# A nanobody against histidinol-phosphatase

Target, histidinol-phosphatase: MAAQAARLEADIALAQALADASGRAIRPYFRAAFDQQVKSDASPVTQADREAEAAIRALLERERPQDGIIGEEYGEERADAERVWVLDPIDGTRSFIAGRPIFGTLIALLEQGRPILGVIDQPISGERWIGAVGRSTLLNGAPVRSRRDRPLNQAIFATTAPWFCPAFETLQQKTGDTLLGGDCYNYALLASGQVDLVIEEGLKLYDYAALVPVVEGAGGVMTDWSGAPLGLGGSGQVVAAANVALLAEALPLLESSRN

Starting nanobody (VHH, 121 residues): EVQLVESGGGVVQPGGSLRLSCAASGFDFRFANMYWYRQAAGIERELIASITRFNVPDYVDSVKGRFTISRDNSENTMYLQMNSLRAEDTGLYYCAAKNTNLLTGENTTYWGQGTLVTVSS

The predicted pose of the binder on its target:
Amino acid sequence: MAAQAARLEADIALAQALADASGRAIRPYFRAAFDQQVKSDASPVTQADREAEAAIRALLERERPQDGIIGEEYGEERADAERVWVLDPIDGTRSFIAGRPIFGTLIALLEQGRPILGVIDQPISGERWIGAVGRSTLLNGAPVRSRRDRPLNQAIFATTAPWFCPAFETLQQKTGDTLLGGDCYNYALLASGQVDLVIEEGLKLYDYAALVPVVEGAGGVMTDWSGAPLGLGGSGQVVAAANVALLAEALPLLESSRN
Amino acid sequence: EVQLVESGGGVVQPGGSLRLSCAASGFDFRFANMYWYRQAAGIERELIASITRFNVPDYVDSVKGRFTISRDNSENTMYLQMNSLRAEDTGLYYCAAKNTNLLTGENTTYWGQGTLVTVSS
């Protein structure tokens, strides 16, 4: 009990250092002007993403050389280890490119494939959500909770774009309001009690691994469109709901769109 | 092998209380989301309460305010405190466990054998 709690505290402290390193790499590229005409083989967002992941990996190799890593930019390292870090330094690249501070750095820790820790970090606004097993989700150290009192017809539904949600028109008609855009930030807002339902498809492991602990630690639920657990080999179709009752209302509306 | 063993059921008068326990073994209890279901005669098994691995409870409307779910990860045990019991609460109470493996996508629900609760005058 005491040793296990101490290990989780160390994991949380490391995850925050990883997010700090990512933010330091990303901030110089955000809304940056080209001051010199230097031809580059990579876009600014690609360069920011690669530098951020490299910074995170350098710290992990130093502090946890036995842990595995799965990242979007540099692939897998020791992916069969007991403990694996899952990284997406810039989730929401279109928001980053447009200069909208609603992209996020996603950091997850899996223990034997189970998500024990997730961080959603917004390095421009300074907002950081941390979900950890056995604990309430924290936004900058303060507890947050998903909303408990809105039925489907009063719910705020969010998706990044209508083409990532085949049931979009039905959900728009059956919910109280609709928000477009936001990527991972929508799930953070759900954890904070501002958005009730997030539905979209096309997510890879590094797009959802950190979201699961953040949403669940705030009292929400995340599943695929059949209500089953998320995971590799799955459809990439994700629903996050503020509570189980709202999930139960939403799932039937997704039935014809399931892969 | 996974086992979930419910206990604490019995016969109680309307307005009474019972505390159910679910003892778990064969998996890492810390990572499982835990559930209580009940089944009345002739009716399908229904979810009534859940508690996540993050210790976050949730309830269906029919039991809110009367039932309290809790878990003790050090004892690998989940509990259901049932107060203000009514005749319609009569049924077989099952615990269930689901875990999430993001690397495999495993989707297995483990079930207990059930413990009977009878509410009658």
């Amino acid at each position: 009990m005491a040793a296990q709690a101490a290990r989780l505290e160390a994991d949380i402290a490391l995850a925050q250092a990883l997010a700090d390193a990512s933010g330091r790499a990303i901030r110089p590229y955000f809304r940056a002007a080209f001051d010199q005409q230097v031809k580059s083989d990579a876009s600014p967002v690609t360069q920011a993403d690669r530098e951020a992941e490299a910074a995170i990996r350098a710290l992990l190799e130093r502090e946890r050389p036995q842990d595995g890593i799965i990242g979007e930019e540099y692939g897998e390292e020791r992916a069969d280890a007991e403990r694996v870090w899952v990284l997406d330094p810039i989730d929401g690249t279109r928001s980053f490119i447009a200069g909208r501070p609603i992209f996020g750095t996603l950091i997850a820790l899996l223990e034997q494939g189970r998500p024990i820790l997730g961080v959603i970090d917004q390095p421009i606004s300074g907002e950081r959500w941390i979900g950890a097993v056995g604990r309430s989700t924290l936004l900058n150290g303060a507890p947050v909770r998903s909303r408990r009192d809105r039925p489907l017809n009063q719910a705020i539904f969010a998706t990044t774009a209508p083409w990532f949600c085949p049931a979009f028109e039905t959900l728009q008609q059956k919910t109280g309001d609709t928000l477009l855009g936001g990527d991972c930030y929508n799930y953070a807002l759900l954890a904070s009690g501002q958005v009730d339902l997030v539905i979209e498809e096309g997510l890879k492991l590094y797009d959802y691994a950190a979201l699961v602990p953040v949403v669940e630690g705030a009292g929400g639920v995340m599943t695929d469109w059949s209500g089953a657990p998320l995971g590799l080999g799955g459809s990439g179709q994700v629903v996050a709901a503020a509570n189980v009752a709202l999930l139960a209302e939403a799932l039937p509306l997704l039935e014809s769109s399931r892969n | 092998e996974v086992q979930l063993v419910e206990s604490g059921g019995g016969v109680v008068q309307p307005g009474g209380s019972l505390r159910l326990s679910c003892a778990a073994s064969g998996f890492d209890f810390r990572f499982a989301n835990m559930y209580w279901y009940r089944q009345a005669a002739g009716i399908e098994r229904e979810l009534i309460a859940s508690i996540t691995r993050f210790n976050v409870p949730d309830y269906v409307d029919s039991v809110k305010g009367r039932f309290t779910i809790s878990r003790d990860n050090s004892e690998n045990t989940m509990y259901l405190q049932m107060n203000s019991l009514r005749a319609e609460d009569t049924g077989l109470y099952y615990c269930a466990a689901k875990n999430t493996n993001l690397l495999t996508g495993e989707n297995t629900t483990y079930w207990g054998q059930g413990t009977l609760v009878t509410v009658s005058s």

The site had two adjoining parts. In the starting design, binder CDR2 lay against the target's Ala132 to Gly134 stretch and the helix carrying Pro213, Glu216 and Gly217. Binder CDR3 reached a hydrophobic patch that included target Leu110, Pro115, Leu205, Tyr208 and Ala209. Alongside them, CDR1 met target Glu111, Arg114 and Ile116. Numbering is sequential along each chain and follows no antibody scheme.

All structures and binding outcomes here were computed, not measured. Each candidate was made from the best design so far, called the reference, and compared with it.

## CDR1 and CDR2 around target Val133

The F54Y change spared predicted affinity for the target. Binder Phe54, in CDR2, rested against target Ala132, Val133, Pro213, Glu216 and Gly217, and tyrosine kept the same neighbours. The shared ring probably did most of the work, with the hydroxyl adding little. Elsewhere, binder Leu102 lost contact with target Leu205 and Tyr208. The starting design remained the reference.

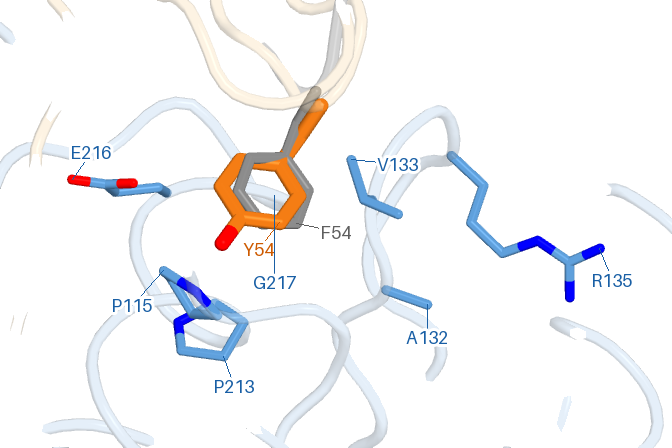
F54Y, with the old side chain in gray, the new one in orange and target residues including Val133, Pro213 and Glu216 in blue. Each close-up shows one of several predicted models, with close polar atoms joined by dashes; a bond that most other predictions lack is treated as absent in the text.

For the candidate with F31M and F54T, the predicted strength of binding shrank. Binder Phe31, in CDR1, had lain against target Glu111, Arg114 and Ile116, while Phe54 had spanned the gap between the Val133 region and the helix. The candidate could not be placed reliably on the target. Trading two rings for a flexible chain and a small polar group probably cost packing, but neither change could be blamed alone.

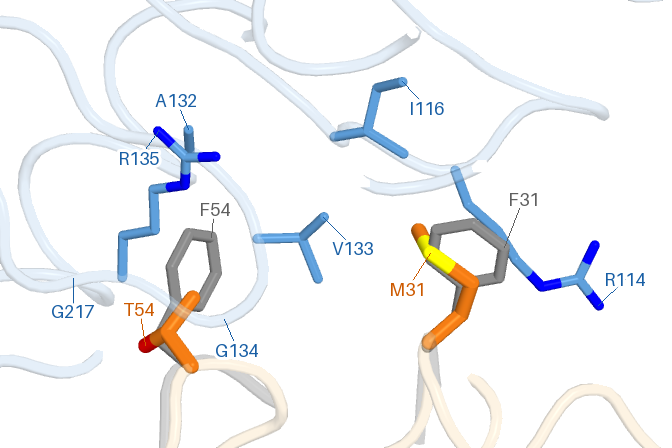
F31M and F54T, overlaid on the reference pose, with target Arg114, Ile116, Val133 and Gly217.

Next came F31Y, which left modelled binding about the same. The binder's new tyrosine hydrogen-bonded to target Glu111, which phenylalanine had simply leaned on. It also stayed against target Arg114 and Ile116 and reached Val133. A hydrogen bond near the surface competes with water, which may be why it brought no clear gain. The change was not kept.

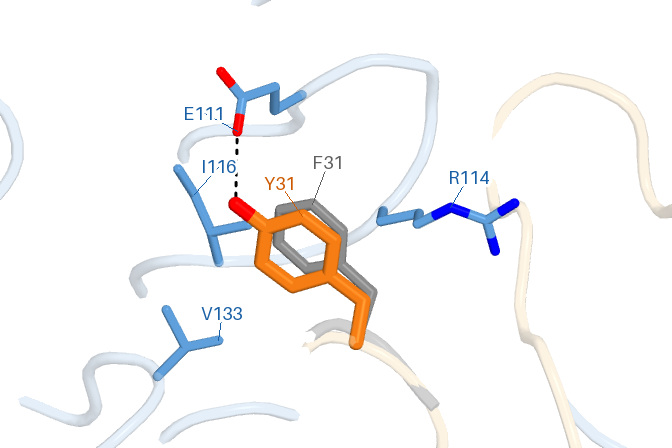
F31Y beside target Glu111, Arg114, Ile116 and Val133.

Together, F54I and G105A compromised predicted affinity. Isoleucine put a branched side chain in place of the binder's flat ring at 54, and alanine added a methyl group where Gly105, in CDR3, had only grazed target Gly231 and Leu232. No dependable model of the complex emerged. This was the second setback involving loss of the ring at 54, although crowding or backbone strain at 105 could also have contributed.

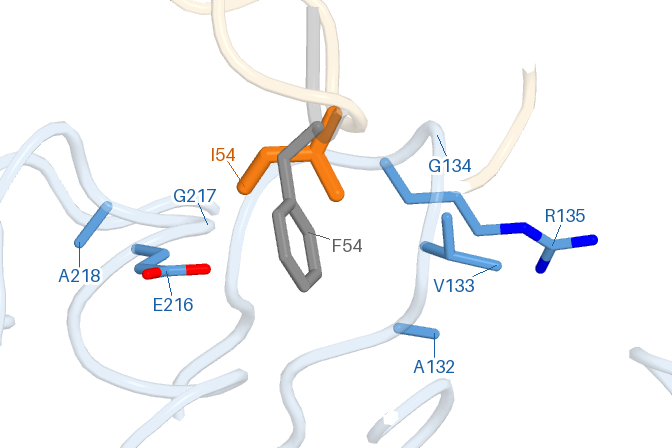
F54I, overlaid on the reference pose, with target Ala132, Val133, Glu216 and Gly217.

With F54Y and N107S, the computed strength of binding grew. Binder Tyr54 kept the contacts of phenylalanine, and Ser107, in CDR3, touched target Pro229 just as asparagine had. Since F54Y alone had been neutral, the comparison pointed to N107S, at least in the presence of Tyr54. The contacts did not explain the gain, and binder Asp58 even lost its hydrogen bond to the backbone of target Val244. Both changes were carried into the new reference.

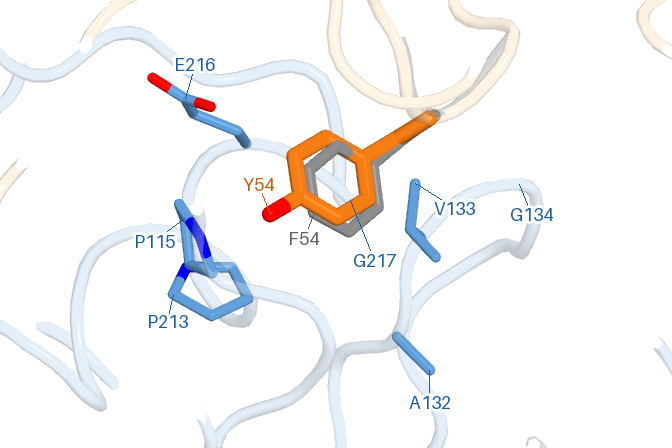
F54Y among target Pro115, Ala132, Val133, Pro213 and Glu216.

## CDR2 beside target Glu216

The next change was R53P, and it hurt predicted binding. Binder Arg53 had formed a salt bridge with target Glu216 and a main-chain hydrogen bond with target Gly134. With proline, the nanobody's position became uncertain. Proline restricts the backbone and has no amide hydrogen, so it plausibly disturbed the loop shape that paired with Gly134 and positioned binder Tyr54.

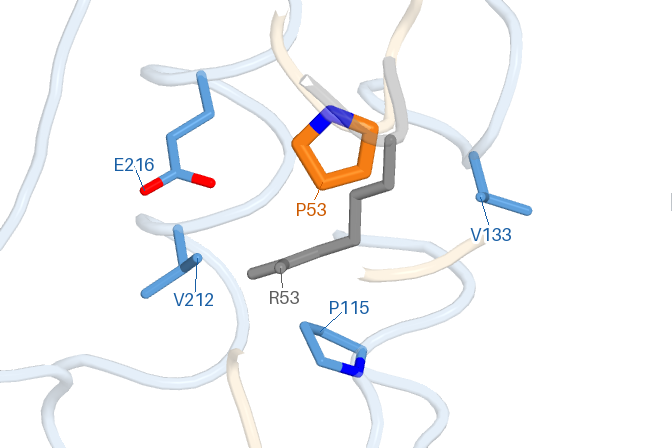
R53P with target Pro115, Val133, Val212 and Glu216.

The T52N change greatly boosted predicted affinity. Binder Thr52 had made no lasting contact with the target, whereas asparagine hydrogen-bonded to the backbone of target Glu216. Nearby, binder Tyr54 gained main-chain hydrogen bonds with target Arg135 and Ser136, and binder Val56 met target Gly217. Asparagine's amide reaches farther than threonine's hydroxyl, and that extra reach seemed to help seat the whole loop. This candidate became the reference.

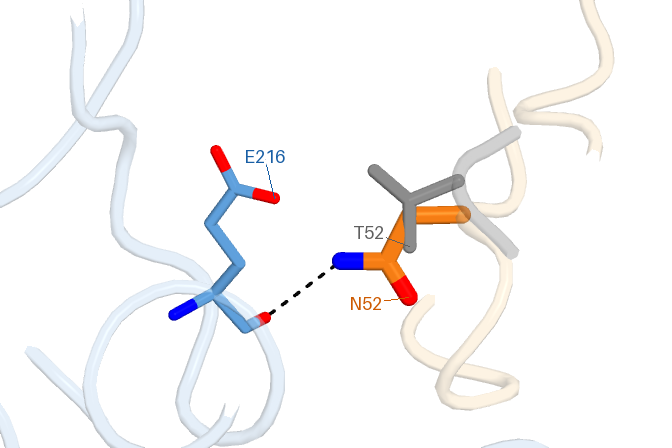
T52N next to target Glu216.

For the R53M candidate, the modelled strength of binding rose. Methionine gave up the salt bridge to target Glu216, but settled against target Ile116 and Val133 and kept the main-chain bond with Gly134. Binder Tyr54 gained a hydrogen bond to the backbone of target Pro115 while losing the one with Ser136, and binder Leu102 regained target Leu205. The salt bridge may have done little to repay the cost of holding a charge beside hydrophobic residues. Met53 was carried forward in the new reference.

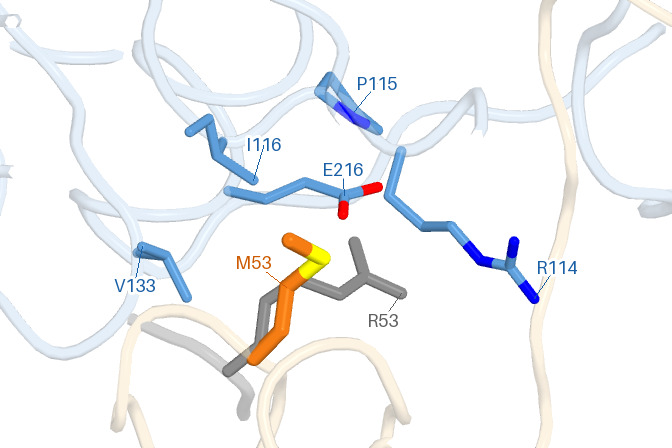
R53M with target Pro115, Ile116, Val133 and Glu216.

## The CDR3 leucines and the charges in CDR1 and CDR2

R30A and L103F came as a pair and made little difference to predicted binding. Binder Arg30 had touched target Gln4 and formed a salt bridge with Glu111, while alanine only brushed target Val133. In CDR3, Phe103 kept leucine's contacts with target Val84, Leu110 and Gly113 and extended to Ile70, Leu205 and Leu232. Binder Asp28 also gained a salt bridge with target Arg114. Gains and losses may have cancelled, or both changes may have been neutral. Neither was kept.

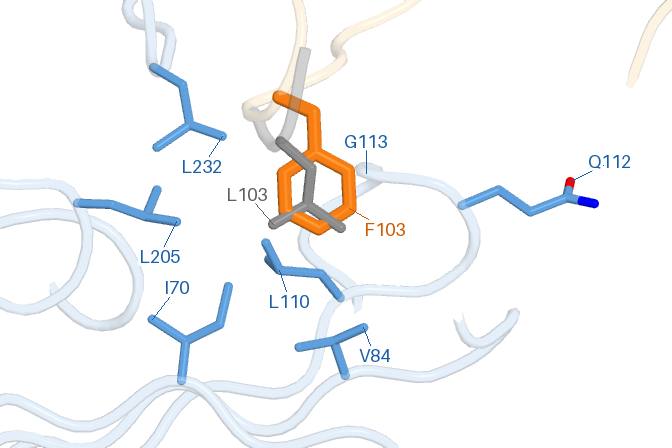
L103F among target Ile70, Val84, Leu110, Leu205 and Leu232.

The combination of D58P and L102F severely compromised predicted affinity. Binder Asp58 had formed a salt bridge with target Arg148. Binder Leu102 had nestled among target Leu110, Pro115, Leu205, Tyr208 and Ala209, with its main chain bonded to Gly113 and Leu232. The candidate had no well-defined placement. A bulkier ring might not have fitted that enclosed spot, and proline removed a charge while constraining the backbone, so either change could have been responsible.

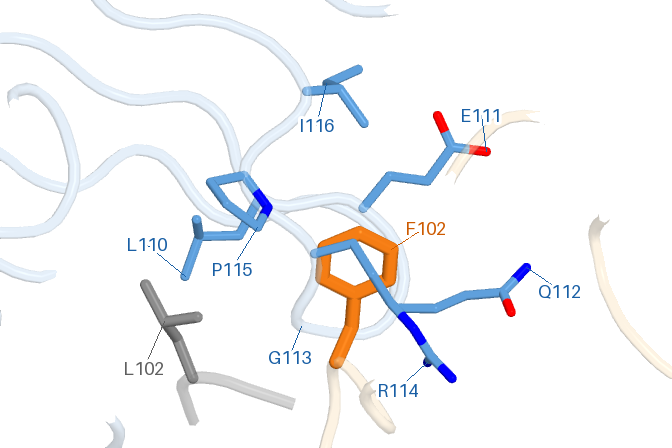
L102F, overlaid on the reference pose, with target Leu110, Gly113 and Pro115.

## CDR2 and its neighbouring loops

For the M53L candidate, the predicted strength of binding persisted. Binder Leu53 held on to target Val133 and the main-chain bond with Gly134, but did not reach Ile116. Binder Tyr54 traded its bond to target Pro115 for one with Ser136, and binder Phe31 picked up target Pro115 and Val133. These small adjustments apparently accommodated the branched side chain. The reference kept Met53.

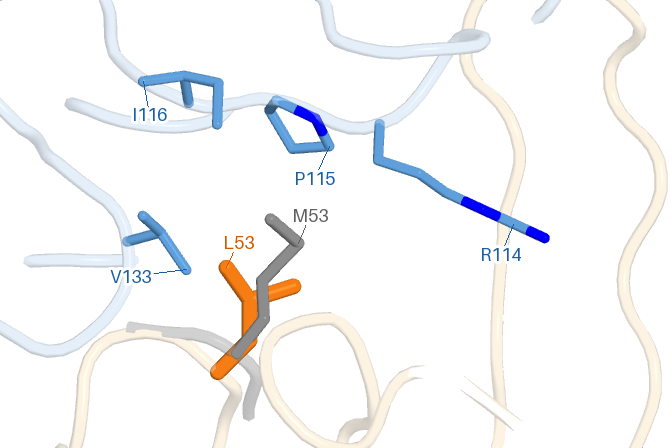
M53L beside target Arg114, Pro115, Ile116 and Val133.

Then came Y54N, which badly hurt modelled binding. In the reference, binder Tyr54 lay between target Ala132 and Val133 on one side and Pro213, Glu216 and Gly217 on the other, hydrogen-bonding to the backbones of Pro115 and Arg135. With asparagine, no trustworthy arrangement was found. A short polar amide probably could neither fill the ring's space nor reach Pro115. As a lone change, it tied the loss directly to position 54.

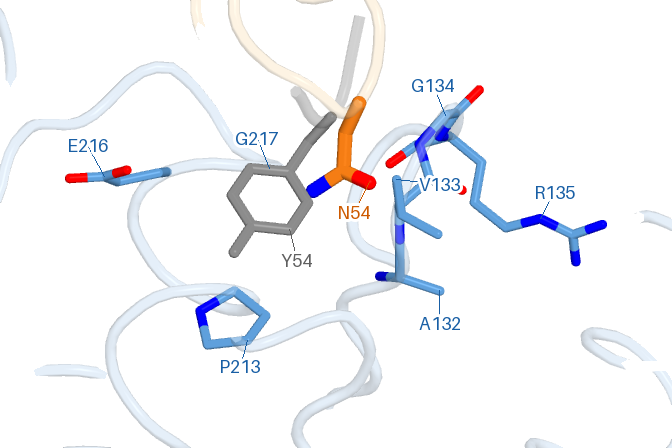
Y54N, overlaid on the reference pose, with target Ala132, Val133, Pro213 and Glu216.

R30Y with D58P sharply reduced predicted affinity. Binder Tyr30 lay against target Met1, Gln4 and Val133 but lacked arginine's salt bridge to Glu111. Binder Pro58 still touched target Arg148 but could not pair with its charge, and binder Leu102 slipped away from target Leu205 and Tyr208. D58P had now appeared in two large losses, whereas a candidate lacking Arg30 had held level. That made proline the likelier cause, although it was never tried alone.

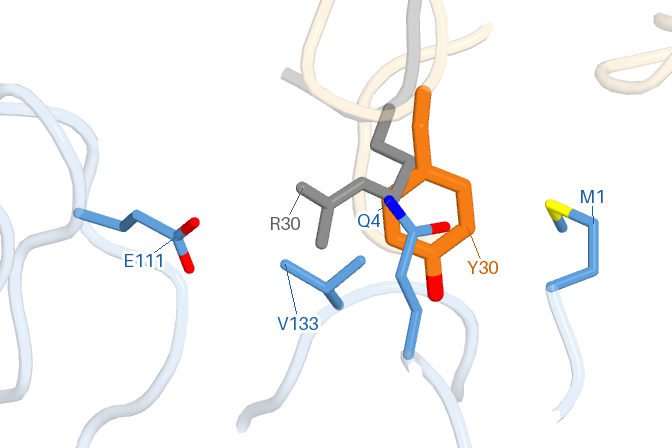
R30Y with target Met1, Gln4, Glu111 and Val133.

For the N52K candidate, the computed strength of binding fell steeply. Binder Asn52 had hydrogen-bonded to the backbone of target Glu216, and the lysine version could not be positioned with any certainty. Lysine might look like a natural partner for a glutamate, but the existing contact was with the main chain. A long, charged side chain probably fitted poorly where a compact amide had sat.

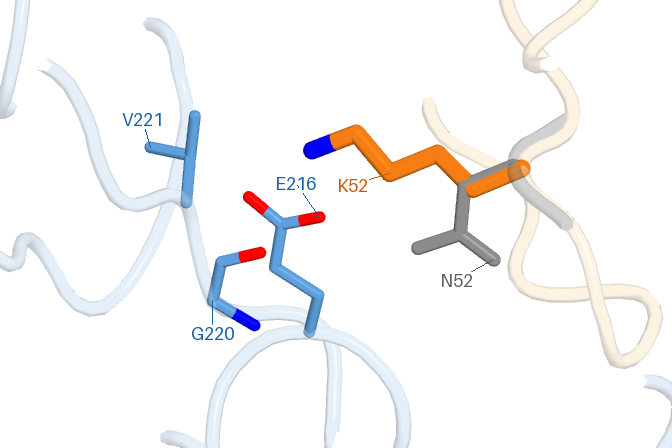
N52K, overlaid on the reference pose, with target Glu216, Gly220 and Val221.

M53Q followed and did not appreciably alter predicted binding. Binder Gln53 lost methionine's contacts with target Ile116 and Val133, yet preserved the main-chain bond with Gly134. Methionine, leucine and glutamine thus performed alike despite their different packing. This suggested that the earlier gain at 53 owed more to removing arginine's charge or bulk, with the backbone pairing intact, than to any particular hydrophobic contact. Met53 stayed.

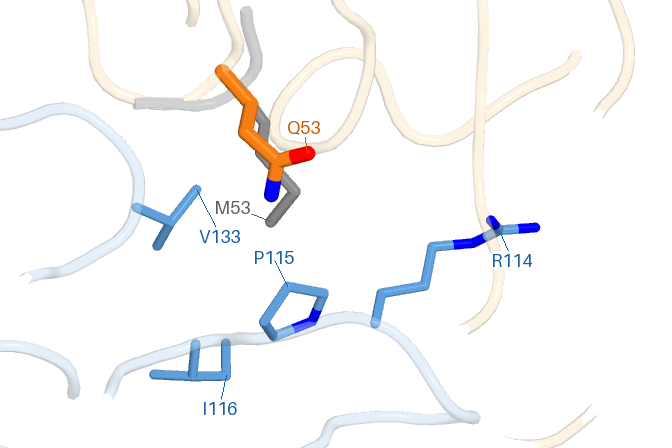
M53Q near target Arg114, Pro115, Ile116 and Val133.

The Y54L and N101S changes together greatly weakened predicted affinity. Leucine kept binder position 54 hydrophobic but lacked the flat ring and the hydroxyl of tyrosine. Serine shortened binder Asn101, which had rested on target Gly113. The modelled complex was too uncertain to show new contacts. The result agreed with the other losses of the ring at 54, though a contribution from N101S could not be excluded.

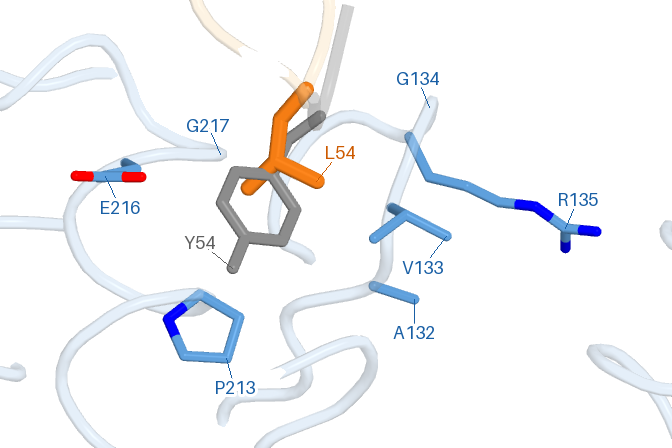
Y54L with target Ala132, Val133, Arg135, Pro213 and Gly217.

With Y54W, the predicted strength of binding declined. Binder Trp54 occupied much the same place and touched target Pro115 and Val212, but lost Val133 and the hydrogen bond to Pro115. Its main-chain partner shifted from target Arg135 to Ser136. Binder Met53 also lost target Ile116, and binder Leu102 lost target Leu205 and Tyr208. The larger ring seemed to fit only at the expense of packing elsewhere, and the reference kept Tyr54.

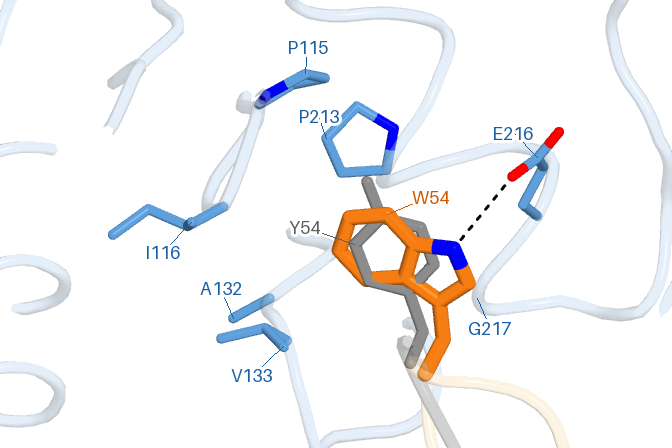
Y54W among target Pro115, Ile116, Val133, Pro213 and Glu216.

## The whole interface

The best design carried T52N, R53M, F54Y and N107S, and was predicted to bind far better than the start, with a confidently modelled interface.

Final nanobody: EVQLVESGGGVVQPGGSLRLSCAASGFDFRFANMYWYRQAAGIERELIASINMYNVPDYVDSVKGRFTISRDNSENTMYLQMNSLRAEDTGLYYCAAKNTNLLTGESTTYWGQGTLVTVSS

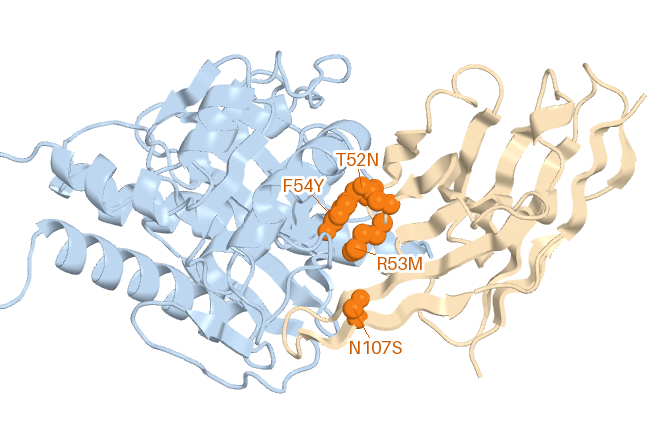
The final complex, with the target in pale blue, the binder in pale orange and the side chains that differ from the start as orange spheres.

The predictions favored a CDR2 fitted closely between the target's Val133 region and its Glu216 helix. At binder position 52 they preferred asparagine, whose compact amide reached the target backbone, over threonine or lysine. At 53 they favored an uncharged residue that preserved main-chain pairing with target Gly134, with methionine, leucine and glutamine all serving. At 54 they favored a single aromatic ring, tyrosine or phenylalanine.

Beyond that loop, the evidence was thinner. Binder position 31 accepted phenylalanine or tyrosine, and serine was preferred to asparagine at 107 for no evident structural reason. The best design kept Leu102 and Leu103 on the hydrophobic patch around target Leu110, and Asp58 paired with target Arg148, though none of these was changed alone.

The predictions argued against lysine at binder position 52, proline at 53, and either tryptophan or a non-aromatic residue at 54. Proline at 58 and phenylalanine at 102 also looked best avoided, on the weaker evidence of paired changes.